The binder covers a helical surface on a DUF1844 domain-containing protein from Actinomycetota, where nonpolar side chains lie among charged and polar ones. It is a 67-residue minibinder that meets this surface mainly with its first and fourth helices. All structures and outcomes here are computed, with effects on binding predicted from modelled interfaces rather than measured.

Target sequence: MSETNEQITDLADVPAVEIVARYSIELLNVAAVHCGLAENGREADLDEARKLINAVAGLITGAAAYMGDQHARILRNALREVQLAFREASPIKDAPGEGPGEKFTGPVN

Starting binder: MSFFERVLMKDVEKNPLYKELYEIVKKMVENGEDDKVFELMEKFKDDPEIYMILLSLYVVGEEEANQ

Predicted complex (target, then binder):
């Protein structure tokens, strides 16, 4: 398939590691915005953040099985950071192991 | 600067090698030399840490270039 200028990306030609990294990064960034971490002062939306963190935790966990834990380190580090940001933003804290993504990562600390 | 870029830059600022890779990848992306970034990544295919640093730097650099 051609990589012509009108349709730049055919995902079938992109390595799985790159696909997972790109979408994980996008999900992490939006989740962080909903945790109140946007520099523009956008208001938090913890319901949306929880959905996104749960989804991306599953994606990174599943990808680690193919990439190896060392390939996943940077993504897991960012995931941990957004899980901590979610906890910081929450007025009522989840019990350990019950926060977003923690069914995949275990309790965050 | 995005959340992920901020997390990544903490690692980059601590490590002289990662700082050097950051400047190299940034210039390659700014010059539209994406193929050179992937050539560099191929050299490190057996070093998962460096491979993922390069990929992360590429994704962040690509996001900035498409602003």
């Amino acid at each position: 398939m051609s990589e012509t200028n009108e349709q730049i990306t055919d995902l079938a030609d992109v390595p799985a590691v790159e696909i997972v990294a790109r979408y994980s990064i996008e999900l992490l960034n939006v989740a962080a915005v909903h945790c109140g971490l946007a520099e523009n002062g956008r208001e938090a939306d913890l319901d949306e953040a929880r959905k996104l963190i749960n989804a991306v935790a599953g994606l990174i966990t599943g990808a680690a099985a193919y990439m190896g834990d060392q390939h996943a380190r940077i993504l897991r580090n960012a995931l941990r950071e957004v899980q901590l940001a979610f906890r910081e933003a929450s007025p009522i804290k989840d019990a350990p192991g019950e926060g977003p993504g923690e069914k995949f990562t275990g309790p965050v600390n | 600067m995005s959340f992920f870029e901020r997390v990544l830059m903490k690692d980059v600022e601590k490590n002289p090698l990662y700082k050097e890779l950051y400047e190299i990848v940034k210039k390659m992306v700014e010059n539209g030399e994406d193929d050179k970034v992937f050539e560099l990544m191929e050299k490190f295919k057996d070093d998962p840490e460096i491979y993922m640093i390069l990929l992360s730097l590429y994704v962040v650099g690509e996001e900035e270039a498409n602003q």

Each mutant changes one binder residue in the running best, which is initially the starting design.

## Glu62 to Gln

Glu62, on the binder's fourth helix, forms a salt bridge with target Arg22. With Gln in its place, the modelled interface holds steady, and the running best stays. The amide hydrogen-bonds to the same arginine, so a neutral polar partner seems sufficient.

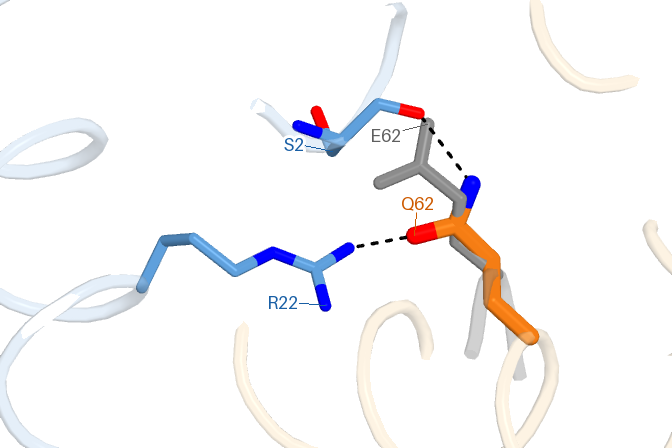
Glu62 to Gln near target Ser2 and Arg22, with the old side chain gray, the new one orange and target residues blue. In every panel, a dashed line is a polar contact in that particular model; the discussion ignores those that don't recur across predictions.

## Met52 to Val

Met52, also on the fourth helix, rests against target His71. Shortening it to Val is expected to hurt, and the mutation is dropped. Val still reaches His71, but binder Glu49 loses its salt bridge to target Arg73, and binder Val7 leaves target Glu81. A short, branched side chain may seat the helix differently.

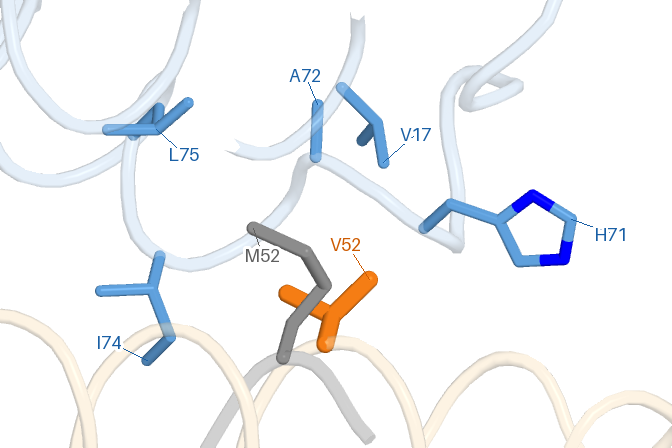
Met52 to Val, with target Val17, His71, Ile74 and Leu75.

## Asp11 to Val

In the binder's first helix, Asp11 pairs with the positive charge of target Arg73. Val makes little predicted difference and is not kept. It leans on target Ile74 instead, perhaps making up for the salt bridge with nonpolar contact.

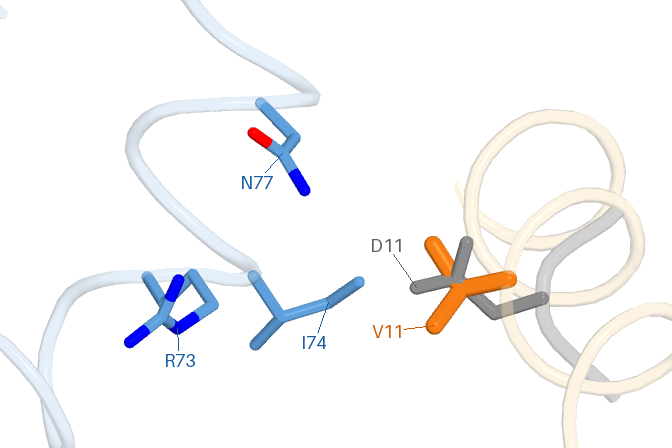
Asp11 to Val, with target Arg73, Ile74 and Asn77.

## Glu49 to Trp

Binder Glu49 reaches target Arg73 from the fourth helix, also through a salt bridge. On mutation to Trp, the modelled interface deteriorates sharply, so Glu stays. The ring lies against target Ile74, but Arg73 loses its pairing with binder Asp11 as well. Added bulk apparently cannot replace those charge interactions.

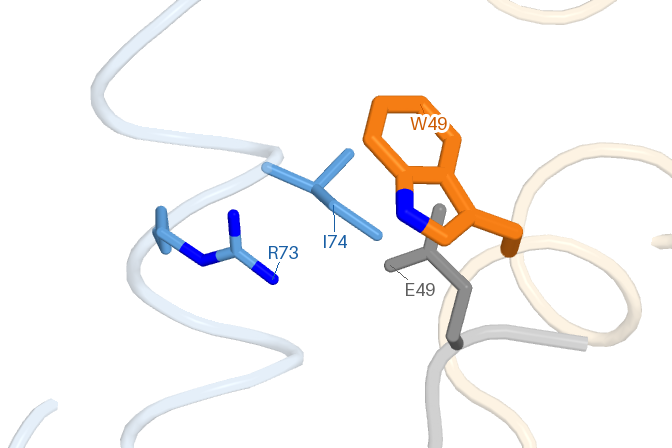
Glu49 to Trp near target Arg73 and Ile74, with the old binder laid onto the new pose.

## Asp11 to Tyr

Binder Asp11, still paired with target Arg73, now becomes Tyr. This is expected to hurt and is set aside. Tyr spreads across target Arg73, Ile74 and Asn77, while binder Ile53 loses Ile74. Since Val was tolerated, crowding is a likelier cause than the missing charge alone.

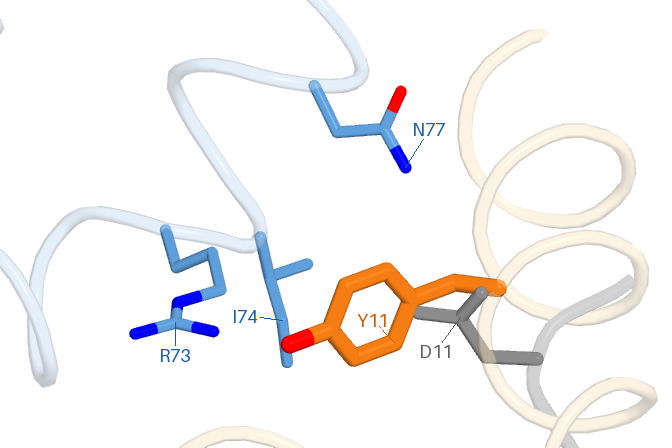
Asp11 to Tyr, with target Arg73, Ile74 and Asn77.

## Asp11 to Met

Next, Met replaces binder Asp11 and its salt bridge to target Arg73. The modelled interface deteriorates severely, and Asp remains. Met touches the same residues as Tyr, and binder Ile53 again loses target Ile74. Long side chains seem to disturb neighbouring packing, though the contacts do not explain why Met fares worse than Tyr.

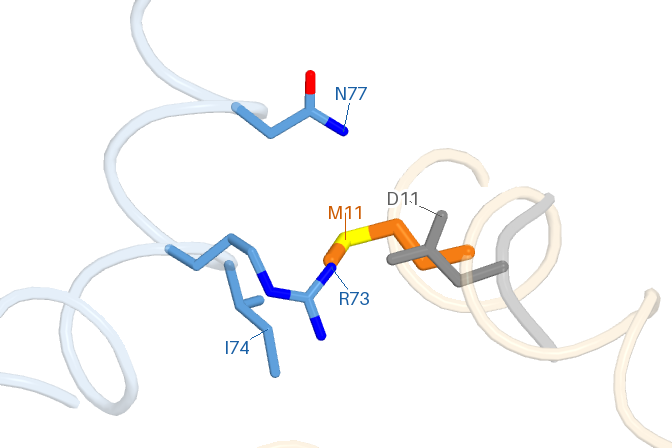
Asp11 to Met, with target Arg73, Ile74 and Asn77.

## Phe3 to Lys

Phe3, in the binder's first helix, nestles among target Leu28, Ala32, Leu37, Ala78, Glu81 and Val82, and makes a backbone hydrogen bond to target Asn29. Mutating it to Lys is expected to hurt badly, so Phe stays. The mutant cannot be placed reliably on the target. A charged, flexible chain probably suits this largely hydrophobic pocket poorly.

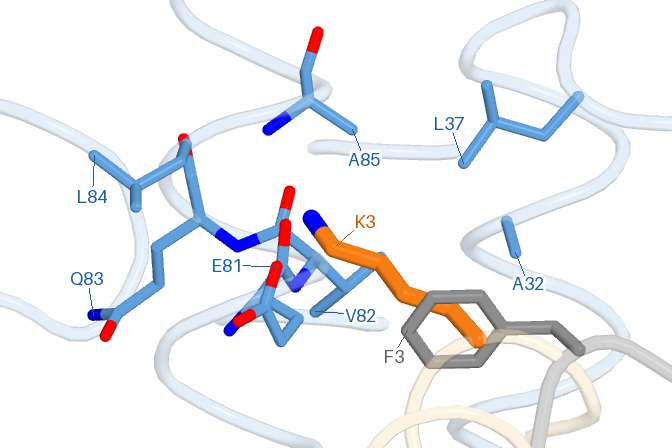
Phe3 to Lys near target Ala32, Leu37, Glu81 and Val82, with the mutant laid onto the earlier pose.

## Glu63 to Lys

Glu63, on the binder's fourth helix, only grazes target Ile25 and Asn29. Reversing its charge with Lys leaves the modelled interface about level, and the running best stands. Lys does form a salt bridge with target Glu26, but at the rim, competition from water may leave such a pair worth little.

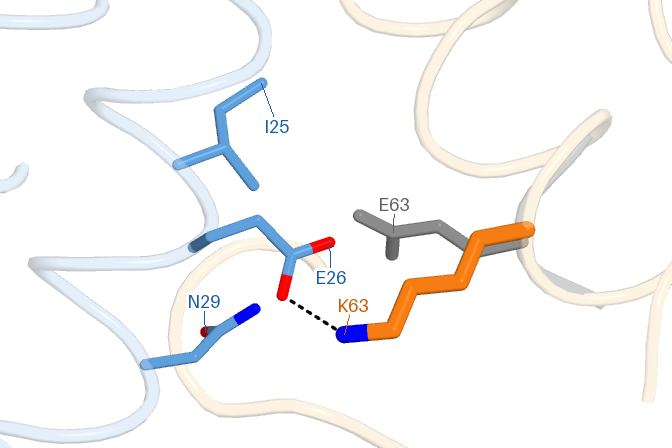
Glu63 to Lys, with target Ile25, Glu26 and Asn29.

## Glu49 to Leu

Binder Glu49, the partner of target Arg73, changes to Leu. The modelled interface deteriorates, and the mutant is discarded. The binder shifts, Leu merely brushes target Ile74, and binder Asp11 again parts from Arg73. Together with Trp, this suggests that the acid helps hold the binder in register.

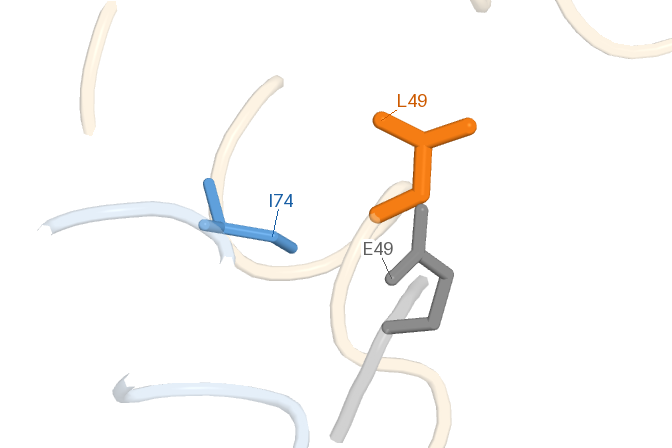
Glu49 to Leu near target Ile74, with the old binder laid onto the new pose.

## Leu55 to Lys

On the binder's fourth helix, Leu55 lies against target Glu18 and Ala21. Lys here is expected to hurt considerably and is not adopted. It gains a salt bridge to Glu18, but those from binder Asp11 to target Arg73 and binder Glu62 to target Arg22 disappear. This position probably needs nonpolar packing, despite the nearby acid.

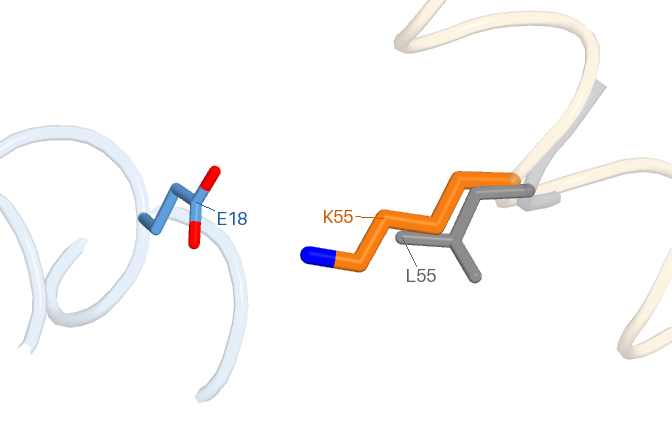
Leu55 to Lys near target Glu18, with the old binder laid onto the new pose.

## Val59 to Ile

One helical turn along, binder Val59 contacts target Arg22 and Ile25. With Ile, the modelled interface improves, and this mutant becomes the running best. Ile keeps those contacts and reaches target Ala21, which binder Leu55 gives up. The extra carbon probably fills the space more snugly while preserving Val's branched shape.

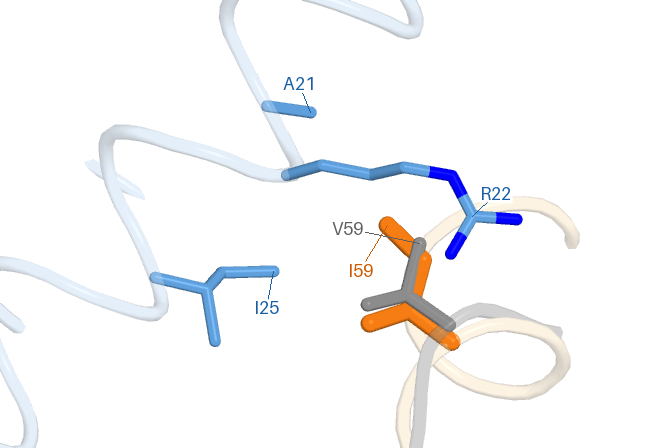
Val59 to Ile, with target Ala21, Arg22 and Ile25.

## Phe4 to Leu

Phe4, in the binder's first helix, sits against target Ile25, Ile74 and Ala78, with a backbone hydrogen bond to target Asn29. Under mutation to Leu, the modelled interface deteriorates markedly, so Phe is retained. Leu touches target Ile25, Leu28 and Asn29 but misses Ile74 and Ala78, and binder Phe3 and Leu4 lack the backbone hydrogen bonds to Asn29. The ring's size and shape seem necessary to span this site.

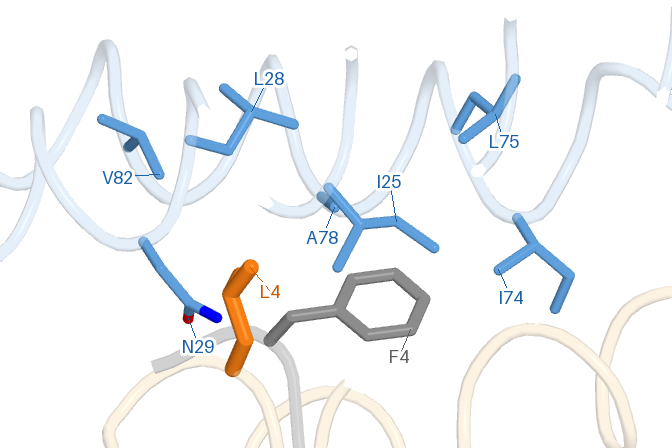
Phe4 to Leu, with target Ile25, Leu28, Asn29, Ile74 and Ala78.

## Asp35 to Glu

Asp35, on the binder's third helix, has no lasting contact with the target. Lengthening it to Glu is expected neither to help nor to hurt, and Asp stays. Glu finds no steady partner either, which probably explains the indifference.

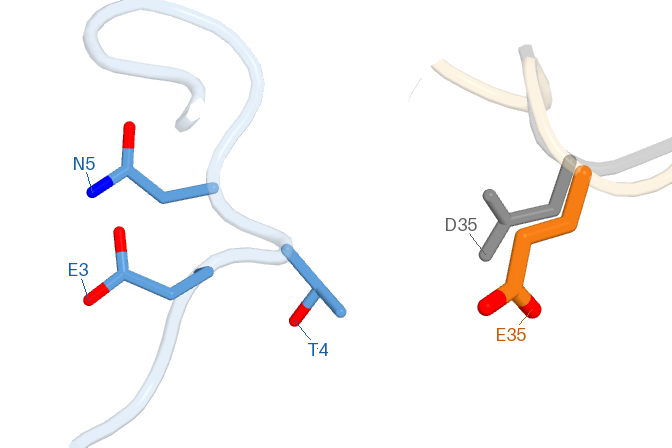
Asp35 to Glu, with target Glu3, Thr4 and Asn5.

## Ile59 to Glu

Binder Ile59, which covers target Ala21, Arg22 and Ile25, becomes Glu. This is expected to hurt greatly, and Ile is kept. Glu retains only the Arg22 contact and approaches the like charge of target Glu26, while binder Glu62 loses its salt bridge to Arg22. Lost hydrophobic packing and repulsion probably both contribute.

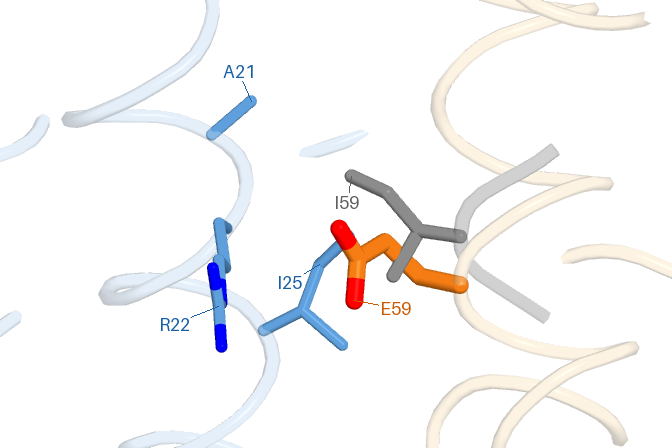
Ile59 to Glu, with target Ala21, Arg22 and Ile25.

## Met28 to Leu

Met28 belongs to the binder's second helix and makes no steady target contact. Swapping in Leu leaves the modelled interface essentially as good as before, and the running best is unchanged. Leu also stays clear of the target, and although binder Leu55 regains target Ala21, that brings no evident benefit.

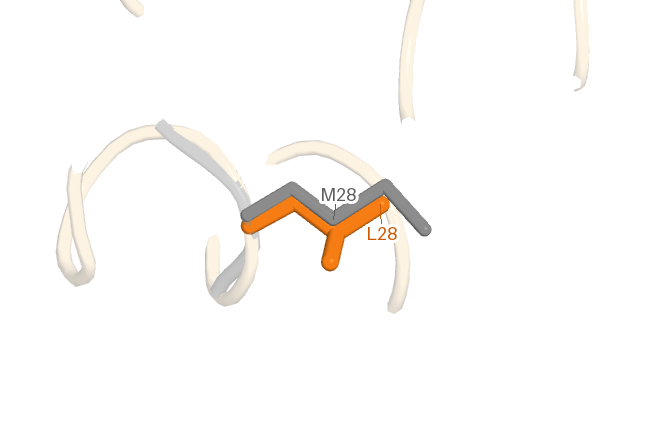
Met28 to Leu, with no target residue close enough to draw.

## Arg6 to Thr

From the binder's first helix, Arg6 forms a salt bridge with Glu39 in a target loop. Little change is predicted with Thr, which is not carried forward. Thr makes no stable target contact, suggesting that this peripheral bridge contributes little.

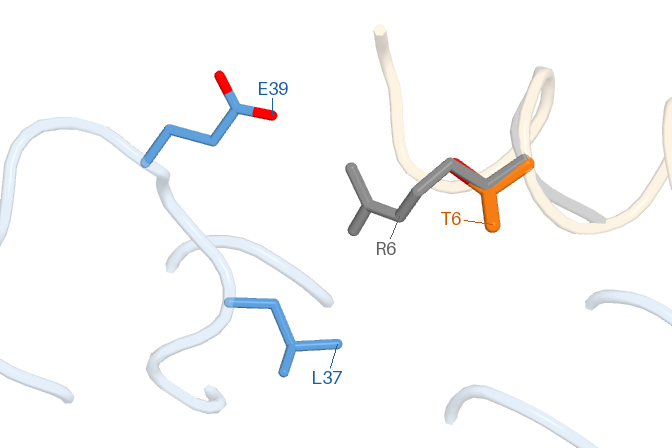
Arg6 to Thr, with target Leu37 and Glu39.

## Phe38 to Tyr

Phe38, on the binder's third helix, rests against target Glu18. Mutation to Tyr is expected to help, and it joins Ile59 in the running best. Tyr keeps the contact and adds a hydrogen bond to Glu18, while binder Met52 gains target Leu75 and binder Leu55 regains target Ala21. The hydroxyl probably satisfies the acid without sacrificing ring packing.

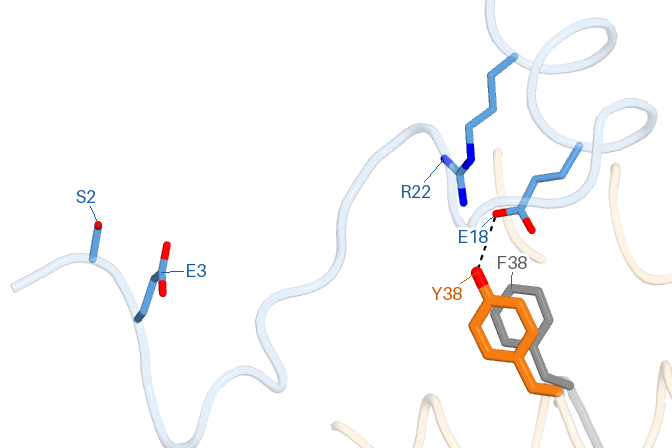
Phe38 to Tyr, with target Ser2, Glu3, Glu18 and Arg22.

## Asp34 to Tyr

Asp34, also on the binder's third helix, has no consistent target partner. When it becomes Tyr, the modelled interface deteriorates, so the mutation is left out. Tyr just skims target Gln7, and the contacts offer no clear explanation.

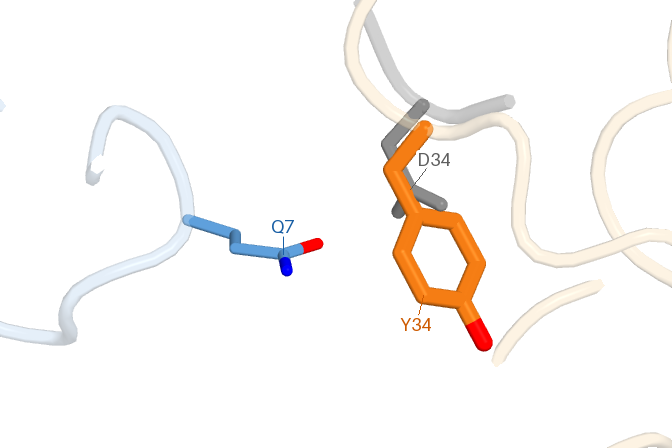
Asp34 to Tyr, with target Gln7.

## What the predictions favor

The best design overall carries Val59 to Ile and Phe38 to Tyr. Its interface is confidently modelled and is expected to be better than the starting one.

Final binder: MSFFERVLMKDVEKNPLYKELYEIVKKMVENGEDDKVYELMEKFKDDPEIYMILLSLYIVGEEEANQ

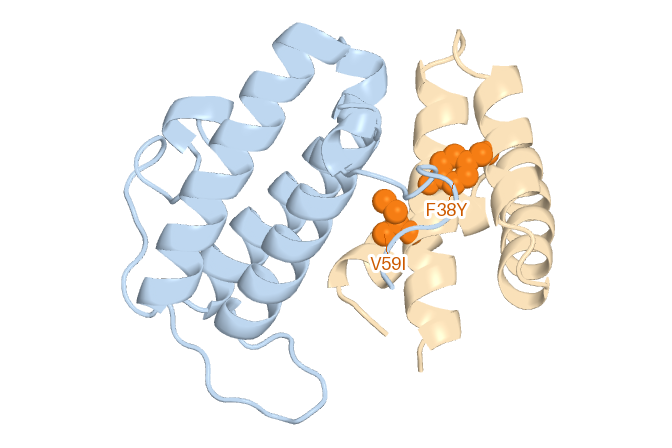
The final complex, with the target pale blue, the binder pale orange and the side chains that differ from the start as orange spheres.

The predictions favor aromatic rings at binder positions 3 and 4, filling the hydrophobic surface around target Ile25, Leu28, Ile74, Ala78 and Val82. Along the binder's fourth helix, they favor Met52 against target His71, Leu55 against target Ala21, and Ile59 reaching target Ala21 and Ile25.

Among polar contacts, they favor an acid at binder position 49 for target Arg73, and Tyr at binder position 38 to hydrogen-bond with target Glu18. Binder position 11 appears to need a small side chain, such as Asp or Val. Charges at binder positions 6, 62 and 63 seem more negotiable.

The changes to avoid in the binder are charges at the packing positions 3, 55 and 59, smaller side chains at 4 and 52, nonpolar replacements at 49, long side chains at 11, and Tyr at 34. On this target, a new salt bridge is not expected to repay the loss of well-fitted nonpolar packing.